# A nanobody against a plant histidine-containing phosphotransfer protein

A histidine on a helical face marks this site on the target, a histidine-containing phosphotransfer protein from rosids. The binder is a nanobody, numbered sequentially along its chain. All structures here are computed, and every shift in binding is a prediction rather than a measurement.

Target sequence: MMLLLKELLNDNYKEIEQLEDDDNPGFLEEVFDSFWSNSTQLLASIEEDMYKTPPDYISMDKNLHQLKGSSASVGANKIRITVDIIREHLKEENLEIAKGSLRKLKMEHTTLKFKLDDYFQLLKQLGAAGP

Starting nanobody: QVQLQESGGGLVQAGGSLRLSCAASGRIFSRLAMGWFRQAPGKEREFVAAVSASGGTTYYADSVKGRFTISRDNAKNTVFLQMNSLKPEDTAVYYCAGAPFLYDGDGNWLYLYWGKGTQVTVSS

In silico complex, binder last:
Amino acid sequence: MMLLLKELLNDNYKEIEQLEDDDNPGFLEEVFDSFWSNSTQLLASIEEDMYKTPPDYISMDKNLHQLKGSSASVGANKIRITVDIIREHLKEENLEIAKGSLRKLKMEHTTLKFKLDDYFQLLKQLGAAGP
Amino acid sequence: QVQLQESGGGLVQAGGSLRLSCAASGRIFSRLAMGWFRQAPGKEREFVAAVSASGGTTYYADSVKGRFTISRDNAKNTVFLQMNSLKPEDTAVYYCAGAPFLYDGDGNWLYLYWGKGTQVTVSS
């Protein structure tokens, strides 16, 4: 399982994973539940601002900066990199290219969520079976 | 879960000092990075200071560098904010927050736990 997630997550993920123990069961899932709530709201706000007339570049960059920090915190490295790419395109006011990169970002976000949800579901099934 | 409780707020004259404390419940405290934020009326919450789980790395907002010092005592599950040379602009509710990792020095990380806040008022 960790090898399958290796390309999507960096060493920060491993440090969070090491915080989970018998006294804090489900801590890793709790961290990612917070990340999904935060990132889903930010993505929606970024997309809304991108399609305004005129686009709200200030709000987009503020929300992208927050998403960069949140994704870095949990080790979501591909998401963090794509956020930086979008921010660069917006600095140059290349809006149509930024929209394409936003579609890629949403796909990376969905992919990570799907894989982690599968992993957490597997852990619950193993825990329900008991030692 | 972790519960955070701030204390040490109050009224102080400009140029004075206060020391805020944040007591944490739960054994995970020593593994969490901790930070202080503040929110003045009608303004957005802003980052003040942060410290790594070990205490080895600290960050400060530019507006408080040289005046504020963050520290922690992992044996007592407590993080502190020493505030010196206080200014009226420092008037705010101060919040303690916990995160699994420090990402950068501007406080832009994922926070899991928040305290209820303590009022600091600096009179001229």

Each variant is compared with the working design, the best so far. All changes are in the binder.

## R27N

Problem: What happens when Arg27 in CDR1 becomes a shorter, neutral asparagine?

Solution: Computed binding stays about level. The salt bridge to the target's Asp23 gives way to a hydrogen bond with neighbouring Asn24, while the binder's Pro100 loses contact with the target's Ile16. One polar interaction apparently substitutes for another at this target loop. Arg27 stays.

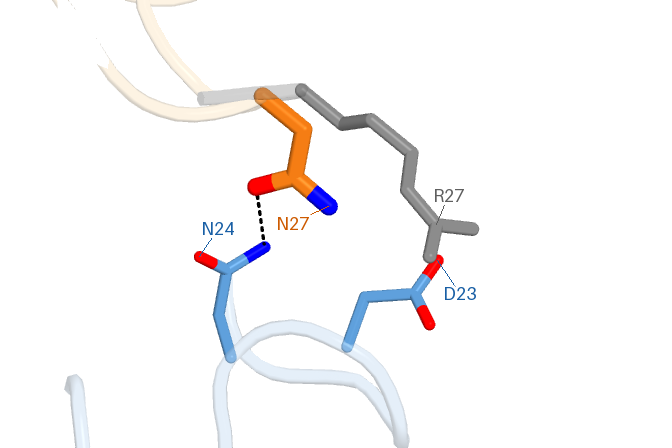
R27N beside the target's Asp23 and Asn24, with the old side chain gray, the new one orange and target residues blue. Throughout, dashed lines are the polar contacts of just the one model drawn; some don't hold up in repeat predictions, and the text doesn't count them.

## L110R

Problem: How does the design fare with arginine replacing Leu110 in CDR3?

Solution: The variant is a poorer predicted binder and is dropped. Leu110 rests against the target's Ser34, Phe35 and Asn38, with its backbone hydrogen-bonded to Ser73. The arginine variant cannot be placed reliably, plausibly because a long, charged side chain suits this uncharged patch badly.

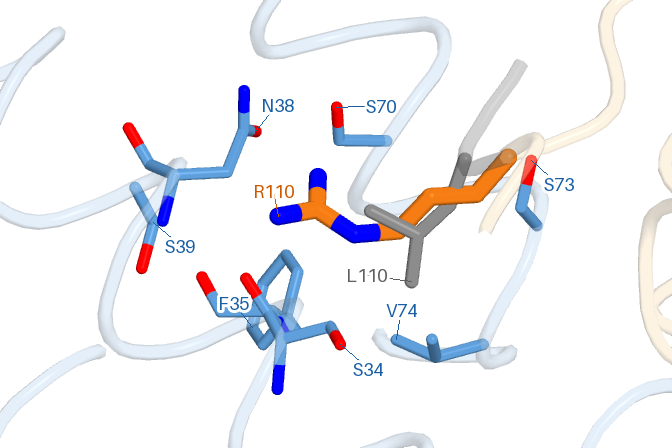
L110R laid onto the earlier pose, near the target's Ser34, Phe35, Asn38 and Ser73.

## P100L

Problem: What follows from exchanging Pro100 in CDR3 for leucine?

Solution: The modelled interaction gets stronger. Proline touches only the target's Ile16, whereas leucine also reaches Phe27 and Val31. Fuller coverage of this hydrophobic patch seems to outweigh losses in the binder's CDR1, where Ile28 leaves the target's Asn24, and Arg31 gives up its hydrogen bond to the Leu19 backbone and its salt bridge to Asp21. Leu100 joins the working design.

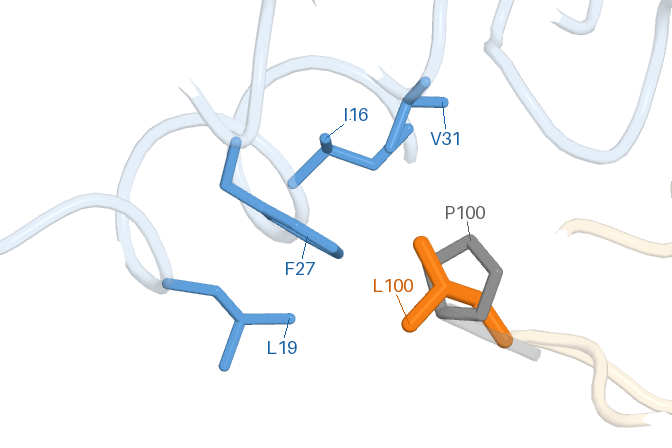
P100L with the target's Ile16, Leu19, Phe27 and Val31.

## Y113F

Problem: What is the effect of removing the hydroxyl from Tyr113 in CDR3?

Solution: This change is expected to reduce affinity. In the working design, Tyr113 hydrogen-bonds to the target's Glu30. Phenylalanine keeps the ring but has no donor for the carboxylate, and the variant's placement is uncertain. The hydroxyl appears to matter, and tyrosine stays.

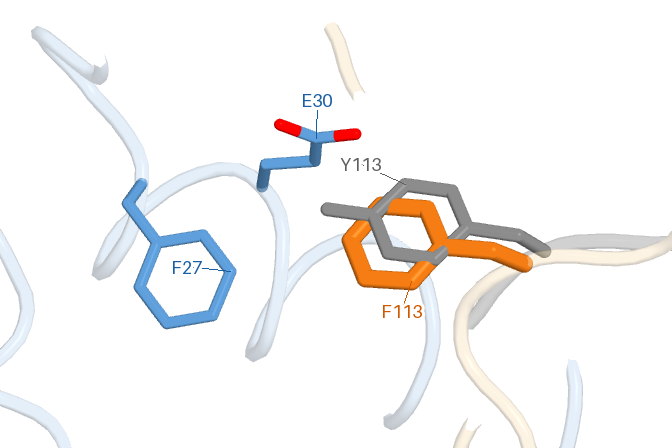
Y113F near the target's Phe27 and Glu30.

## Y103W

Problem: How does the larger ring system of tryptophan do in place of Tyr103 in CDR3?

Solution: Computed binding goes down, so the change is not kept. Tryptophan retains tyrosine's contacts with the target's Lys68, Gly69 and Ala72 and adds Arg80. Meanwhile, the hydrogen bond to the target's His65 passes from the binder's Asp104 to Asp106, and Phe101 loses the target's Asn12. The extra bulk may shift the loop unfavorably.

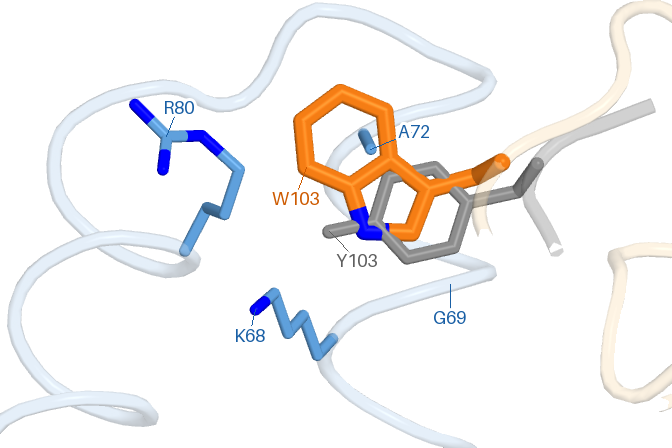
Y103W with the target's Lys68, Gly69, Ala72 and Arg80.

## Y113V

Problem: What happens when Tyr113 becomes a small, branched valine?

Solution: The variant is a far poorer predicted binder and has no dependable position on the target. Valine cannot hydrogen-bond to the target's Glu30, and it also lacks the ring. Since phenylalanine costs less, both ring and hydroxyl probably contribute. Tyr113 is retained.

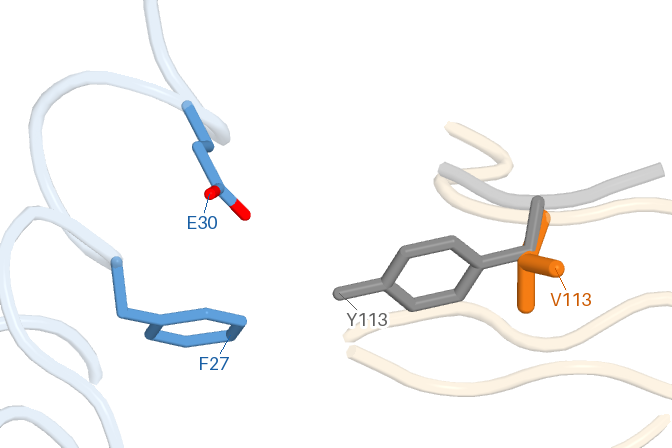
Y113V near the target's Phe27 and Glu30.

## Y103N

Problem: What does a small, polar asparagine do in place of Tyr103?

Solution: The change is predicted to be tolerated, without a gain, so Tyr103 remains. Asparagine leaves the target's Lys68 and only grazes Gly69, Ala72 and Ser73. The binder's Asp104 loses its hydrogen bond to His65, while the Leu110 backbone regains one to Ser73. Taken with tryptophan, this suggests that ring contact here adds little.

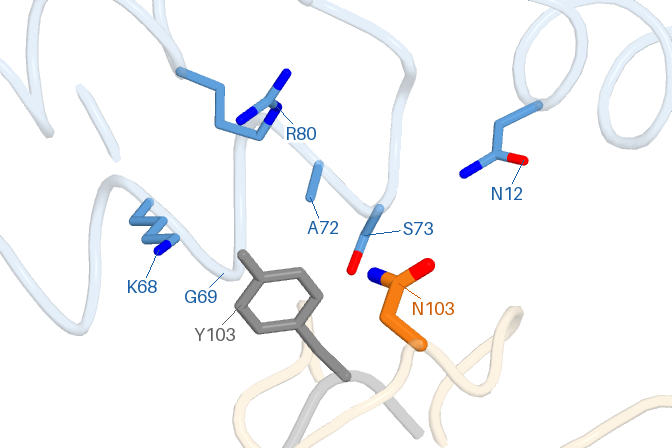
Y103N with target residues including Lys68, Gly69, Ala72 and Ser73.

## F101S

Problem: What comes of replacing Phe101 in CDR3 with serine?

Solution: Computed binding goes up. Phenylalanine lies against the target's Asn12, Glu15, Ile16 and Ser73, a mostly polar group, while serine makes no lasting contact. Elsewhere, the binder's Asn108 gains a hydrogen bond to the His65 backbone, and the Leu110 backbone gains one to Ser73. Tyr103 loses the target's Lys68, Asp104 loses its bond to His65, and Asn108 leaves Gln66. Removing the ring may let the loop settle better. Ser101 is carried forward.

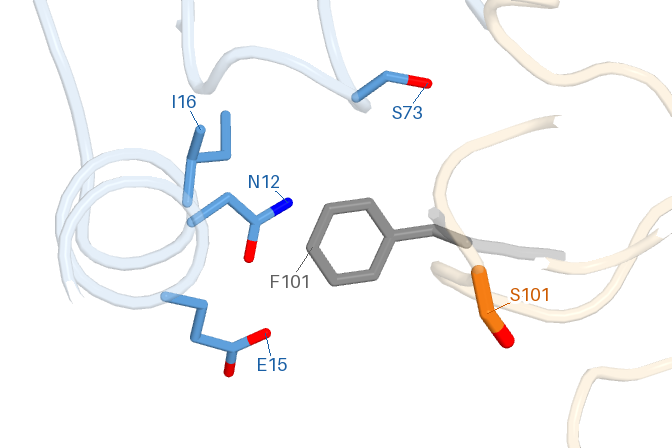
F101S with the target's Asn12, Glu15, Ile16 and Ser73.

## L102W and L110P

Problem: What happens when CDR3 takes tryptophan at 102 and proline at 110?

Solution: The modelled interaction gets much weaker, with no trustworthy pose, and the pair is discarded. In the working design, Leu102 touches the target's Asn12, while Leu110 meets Phe35, Asn38 and Ser70 and bonds through its backbone to Ser73. Proline lacks a backbone NH and could disrupt that bond, and tryptophan may crowd Asn12. Neither effect is isolated.

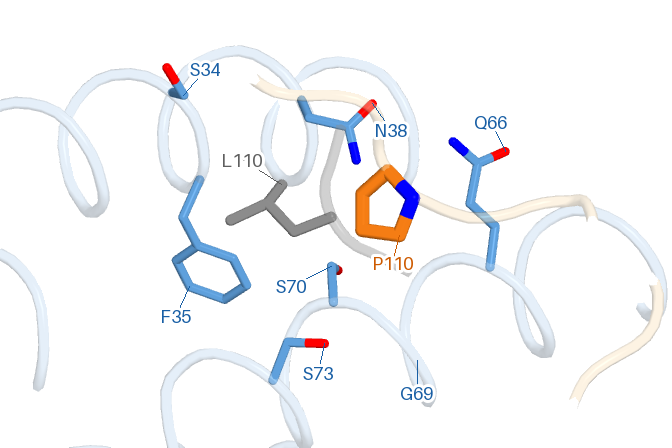
The L110P change near the target's Phe35, Asn38, Ser70 and Ser73.

## L102T and L110R

Problem: How does threonine at 102 combine with arginine at 110?

Solution: Together they are expected to reduce affinity sharply, and both leucines stay. The pose is unreliable, leaving the fate of the contacts around the target's Asn12 and Phe35 unknown. Arg110 alone lowers computed binding in the starting design, so it is a likely contributor, but threonine's share is unclear.

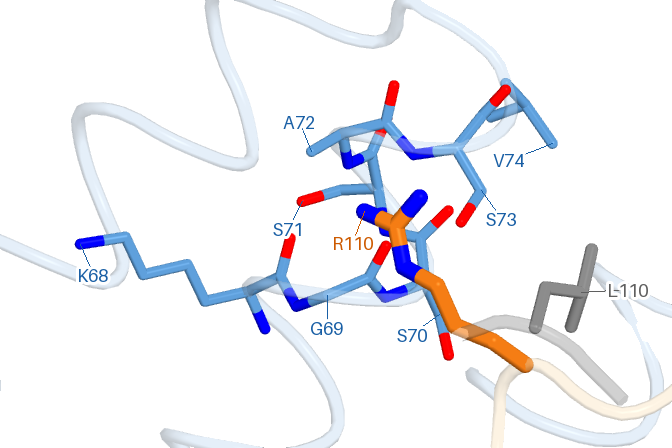
The L110R change laid onto the earlier pose, near the target's Gly69, Ser70, Ser73 and Val74.

## L102R and L110I

Problem: What about arginine at 102 with isoleucine at 110?

Solution: This pair is predicted to be severely damaging and is not adopted. Again, no credible pose emerges. Isoleucine remains hydrophobic but branches nearer the backbone, which might fit poorly by the target's Phe35 and Ser70. Arginine brings length and charge beside Asn12. Either or both could be responsible.

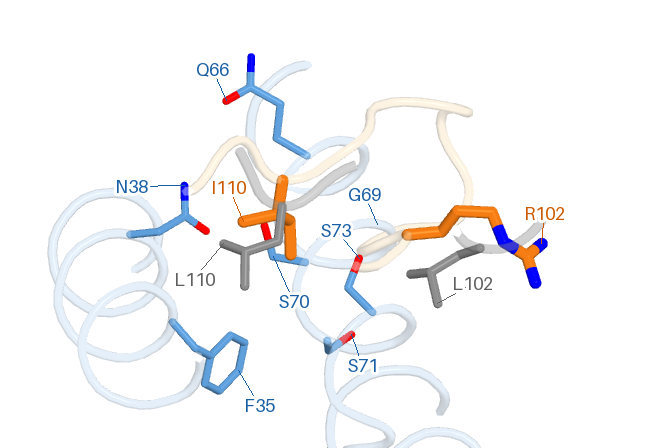
L110I and L102R laid onto the earlier pose, with target residues including Phe35, Asn38, Ser70 and Ser73.

## I28L

Problem: What is the effect of swapping Ile28 in CDR1 for its isomer, leucine?

Solution: The variant is a better predicted binder and becomes the working design. Both side chains touch the target's Asn24 and Phe27. What is new is that the binder's Gln1 meets Asn24 and hydrogen-bonds to Glu30. The different branching may allow a small adjustment that brings the N-terminus closer.

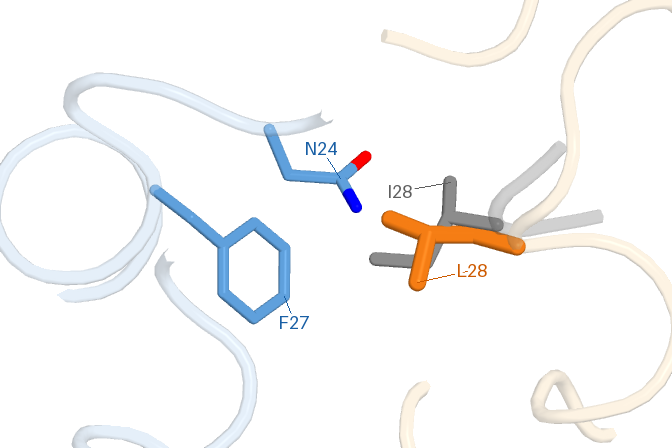
I28L with the target's Asn24 and Phe27.

## A99G and L102A

Problem: What happens when two CDR3 residues shrink, Ala99 to glycine and Leu102 to alanine?

Solution: The pair is predicted to be advantageous, and both changes are kept. Position 99 has no stable target contact before or after. Leu102 lies against the target's Asn12, Glu15 and Ile16, with a backbone hydrogen bond to Asn12; alanine touches Ala72 instead.

The binder's Ser101 takes over the backbone bond to Asn12, the Leu100 backbone bonds to Ser73, and Asp104 forms a salt bridge with Arg80. In exchange, Leu100 loses the target's Phe27, Tyr103 loses Ala72, and Asn108 loses its bond to the His65 backbone. A slimmer, more flexible loop may seat better, though neither change can be credited alone.

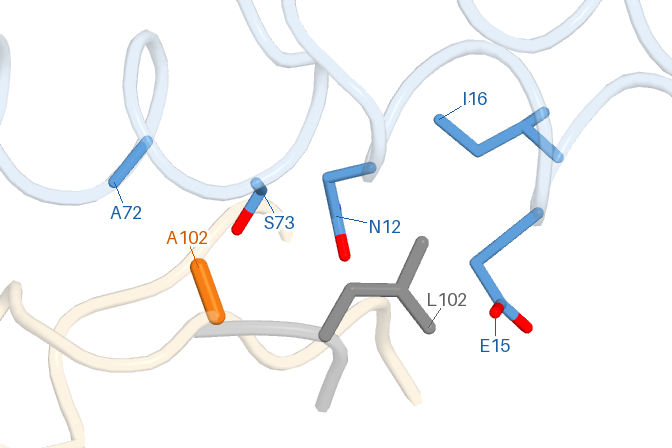
The L102A change with the target's Asn12, Glu15, Ile16, Ala72 and Ser73.

## D104P and Y111Q

Problem: How does CDR3 respond to proline at 104 together with glutamine at 111?

Solution: Computed binding goes down, and the working design stands. Asp104 touches the target's Lys68 and Arg80 and pairs with the latter's charge, whereas proline holds no contact. Neither residue at 111 engages the target consistently. The binder's Ser101 loses its bond to Asn12, while Gln1 gains contact with Phe27 and Tyr113 with Glu30. The missing salt bridge is a plausible cause.

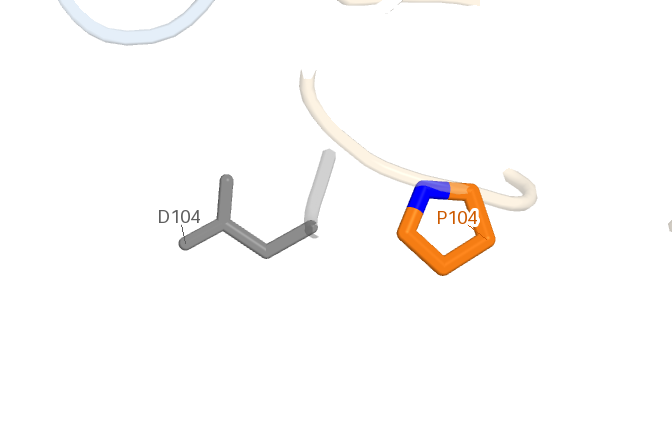
The D104P change, with the old binder laid onto the new pose and no target residue close enough to draw.

## D104P

Problem: What does proline at 104 do on its own?

Solution: The modelled interaction gets far weaker, and the pose is doubtful. Proline removes the negative charge facing the target's Lys68 and Arg80 and also constrains the backbone; either could matter. Y111Q seems to soften the loss in the previous variant, for reasons the contacts leave unexplained. Asp104 stays.

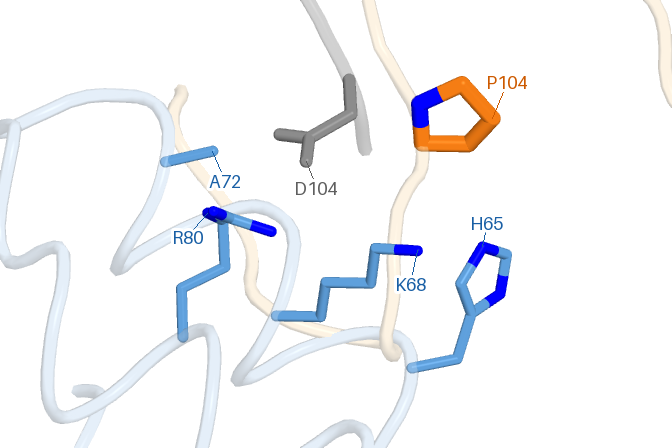
D104P laid onto the earlier pose, near the target's His65, Lys68, Ala72 and Arg80.

## L112Q

Problem: What follows when Leu112 in CDR3 becomes glutamine?

Solution: The change is expected to reduce affinity greatly and is rejected. Leu112 covers the target's Phe27 and Val31, and the variant cannot be positioned with confidence. Glutamine is similar in size, but its amide would probably lack hydrogen-bond partners on this nonpolar surface.

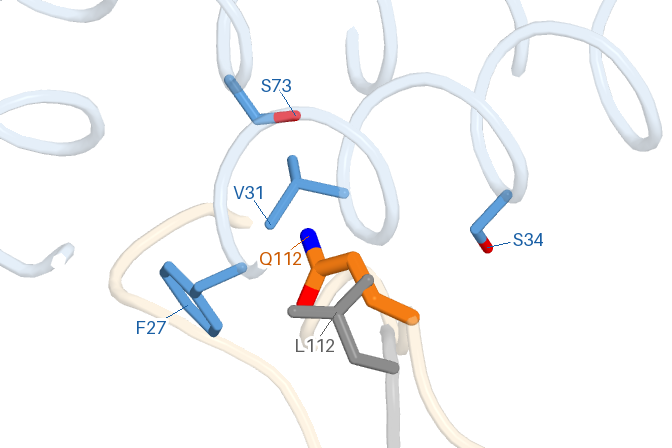
L112Q with the target's Phe27, Val31, Ser34 and Ser73.

## The final design

The best design overall carries I28L, A99G, P100L, F101S and L102A. It is a far better predicted binder than the start, and its modelled interface is moderately confident.

Final nanobody: QVQLQESGGGLVQAGGSLRLSCAASGRLFSRLAMGWFRQAPGKEREFVAAVSASGGTTYYADSVKGRFTISRDNAKNTVFLQMNSLKPEDTAVYYCAGGLSAYDGDGNWLYLYWGKGTQVTVSS

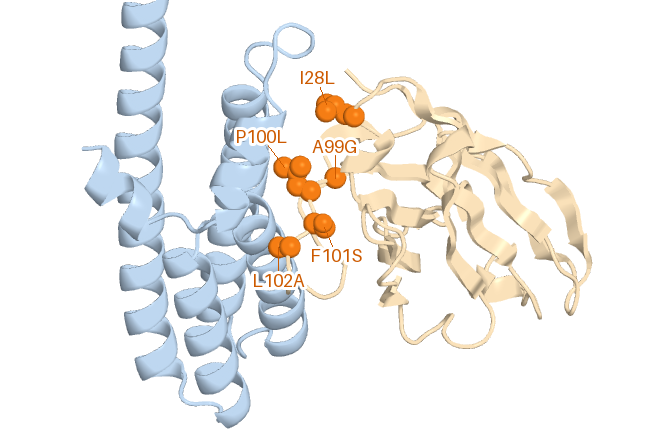
The whole final complex, with the target pale blue, the binder pale orange and side chains that differ from the start as orange spheres.

## What this target wants from a binder

The predictions favor leucines over the target's hydrophobic surface: binder position 28 against Leu19 and Phe27, 100 against Ile16 and Val31, 112 against Phe27 and Val31, and 110 beside Phe35. They also favor small residues at 101 and, as a pair, at 99 and 102. In that arrangement, the CDR3 backbone hydrogen-bonds to the target's Asn12 and Ser73.

Among polar positions, the predictions favor aspartate at 104, facing the target's Arg80, and tyrosine at 113, although its bond to Glu30 is not evident in the final model. The binder's Glu44 pairs with Lys62 and Asp106 bonds to His65, but neither is tested. Positions 27 and 103 both tolerate asparagine.

The predictions argue against arginine at 110, glutamine at 112, proline at 104, tryptophan at 103, and phenylalanine or valine at 113. Every joint replacement of 102 and 110 tried here is also strongly disfavored.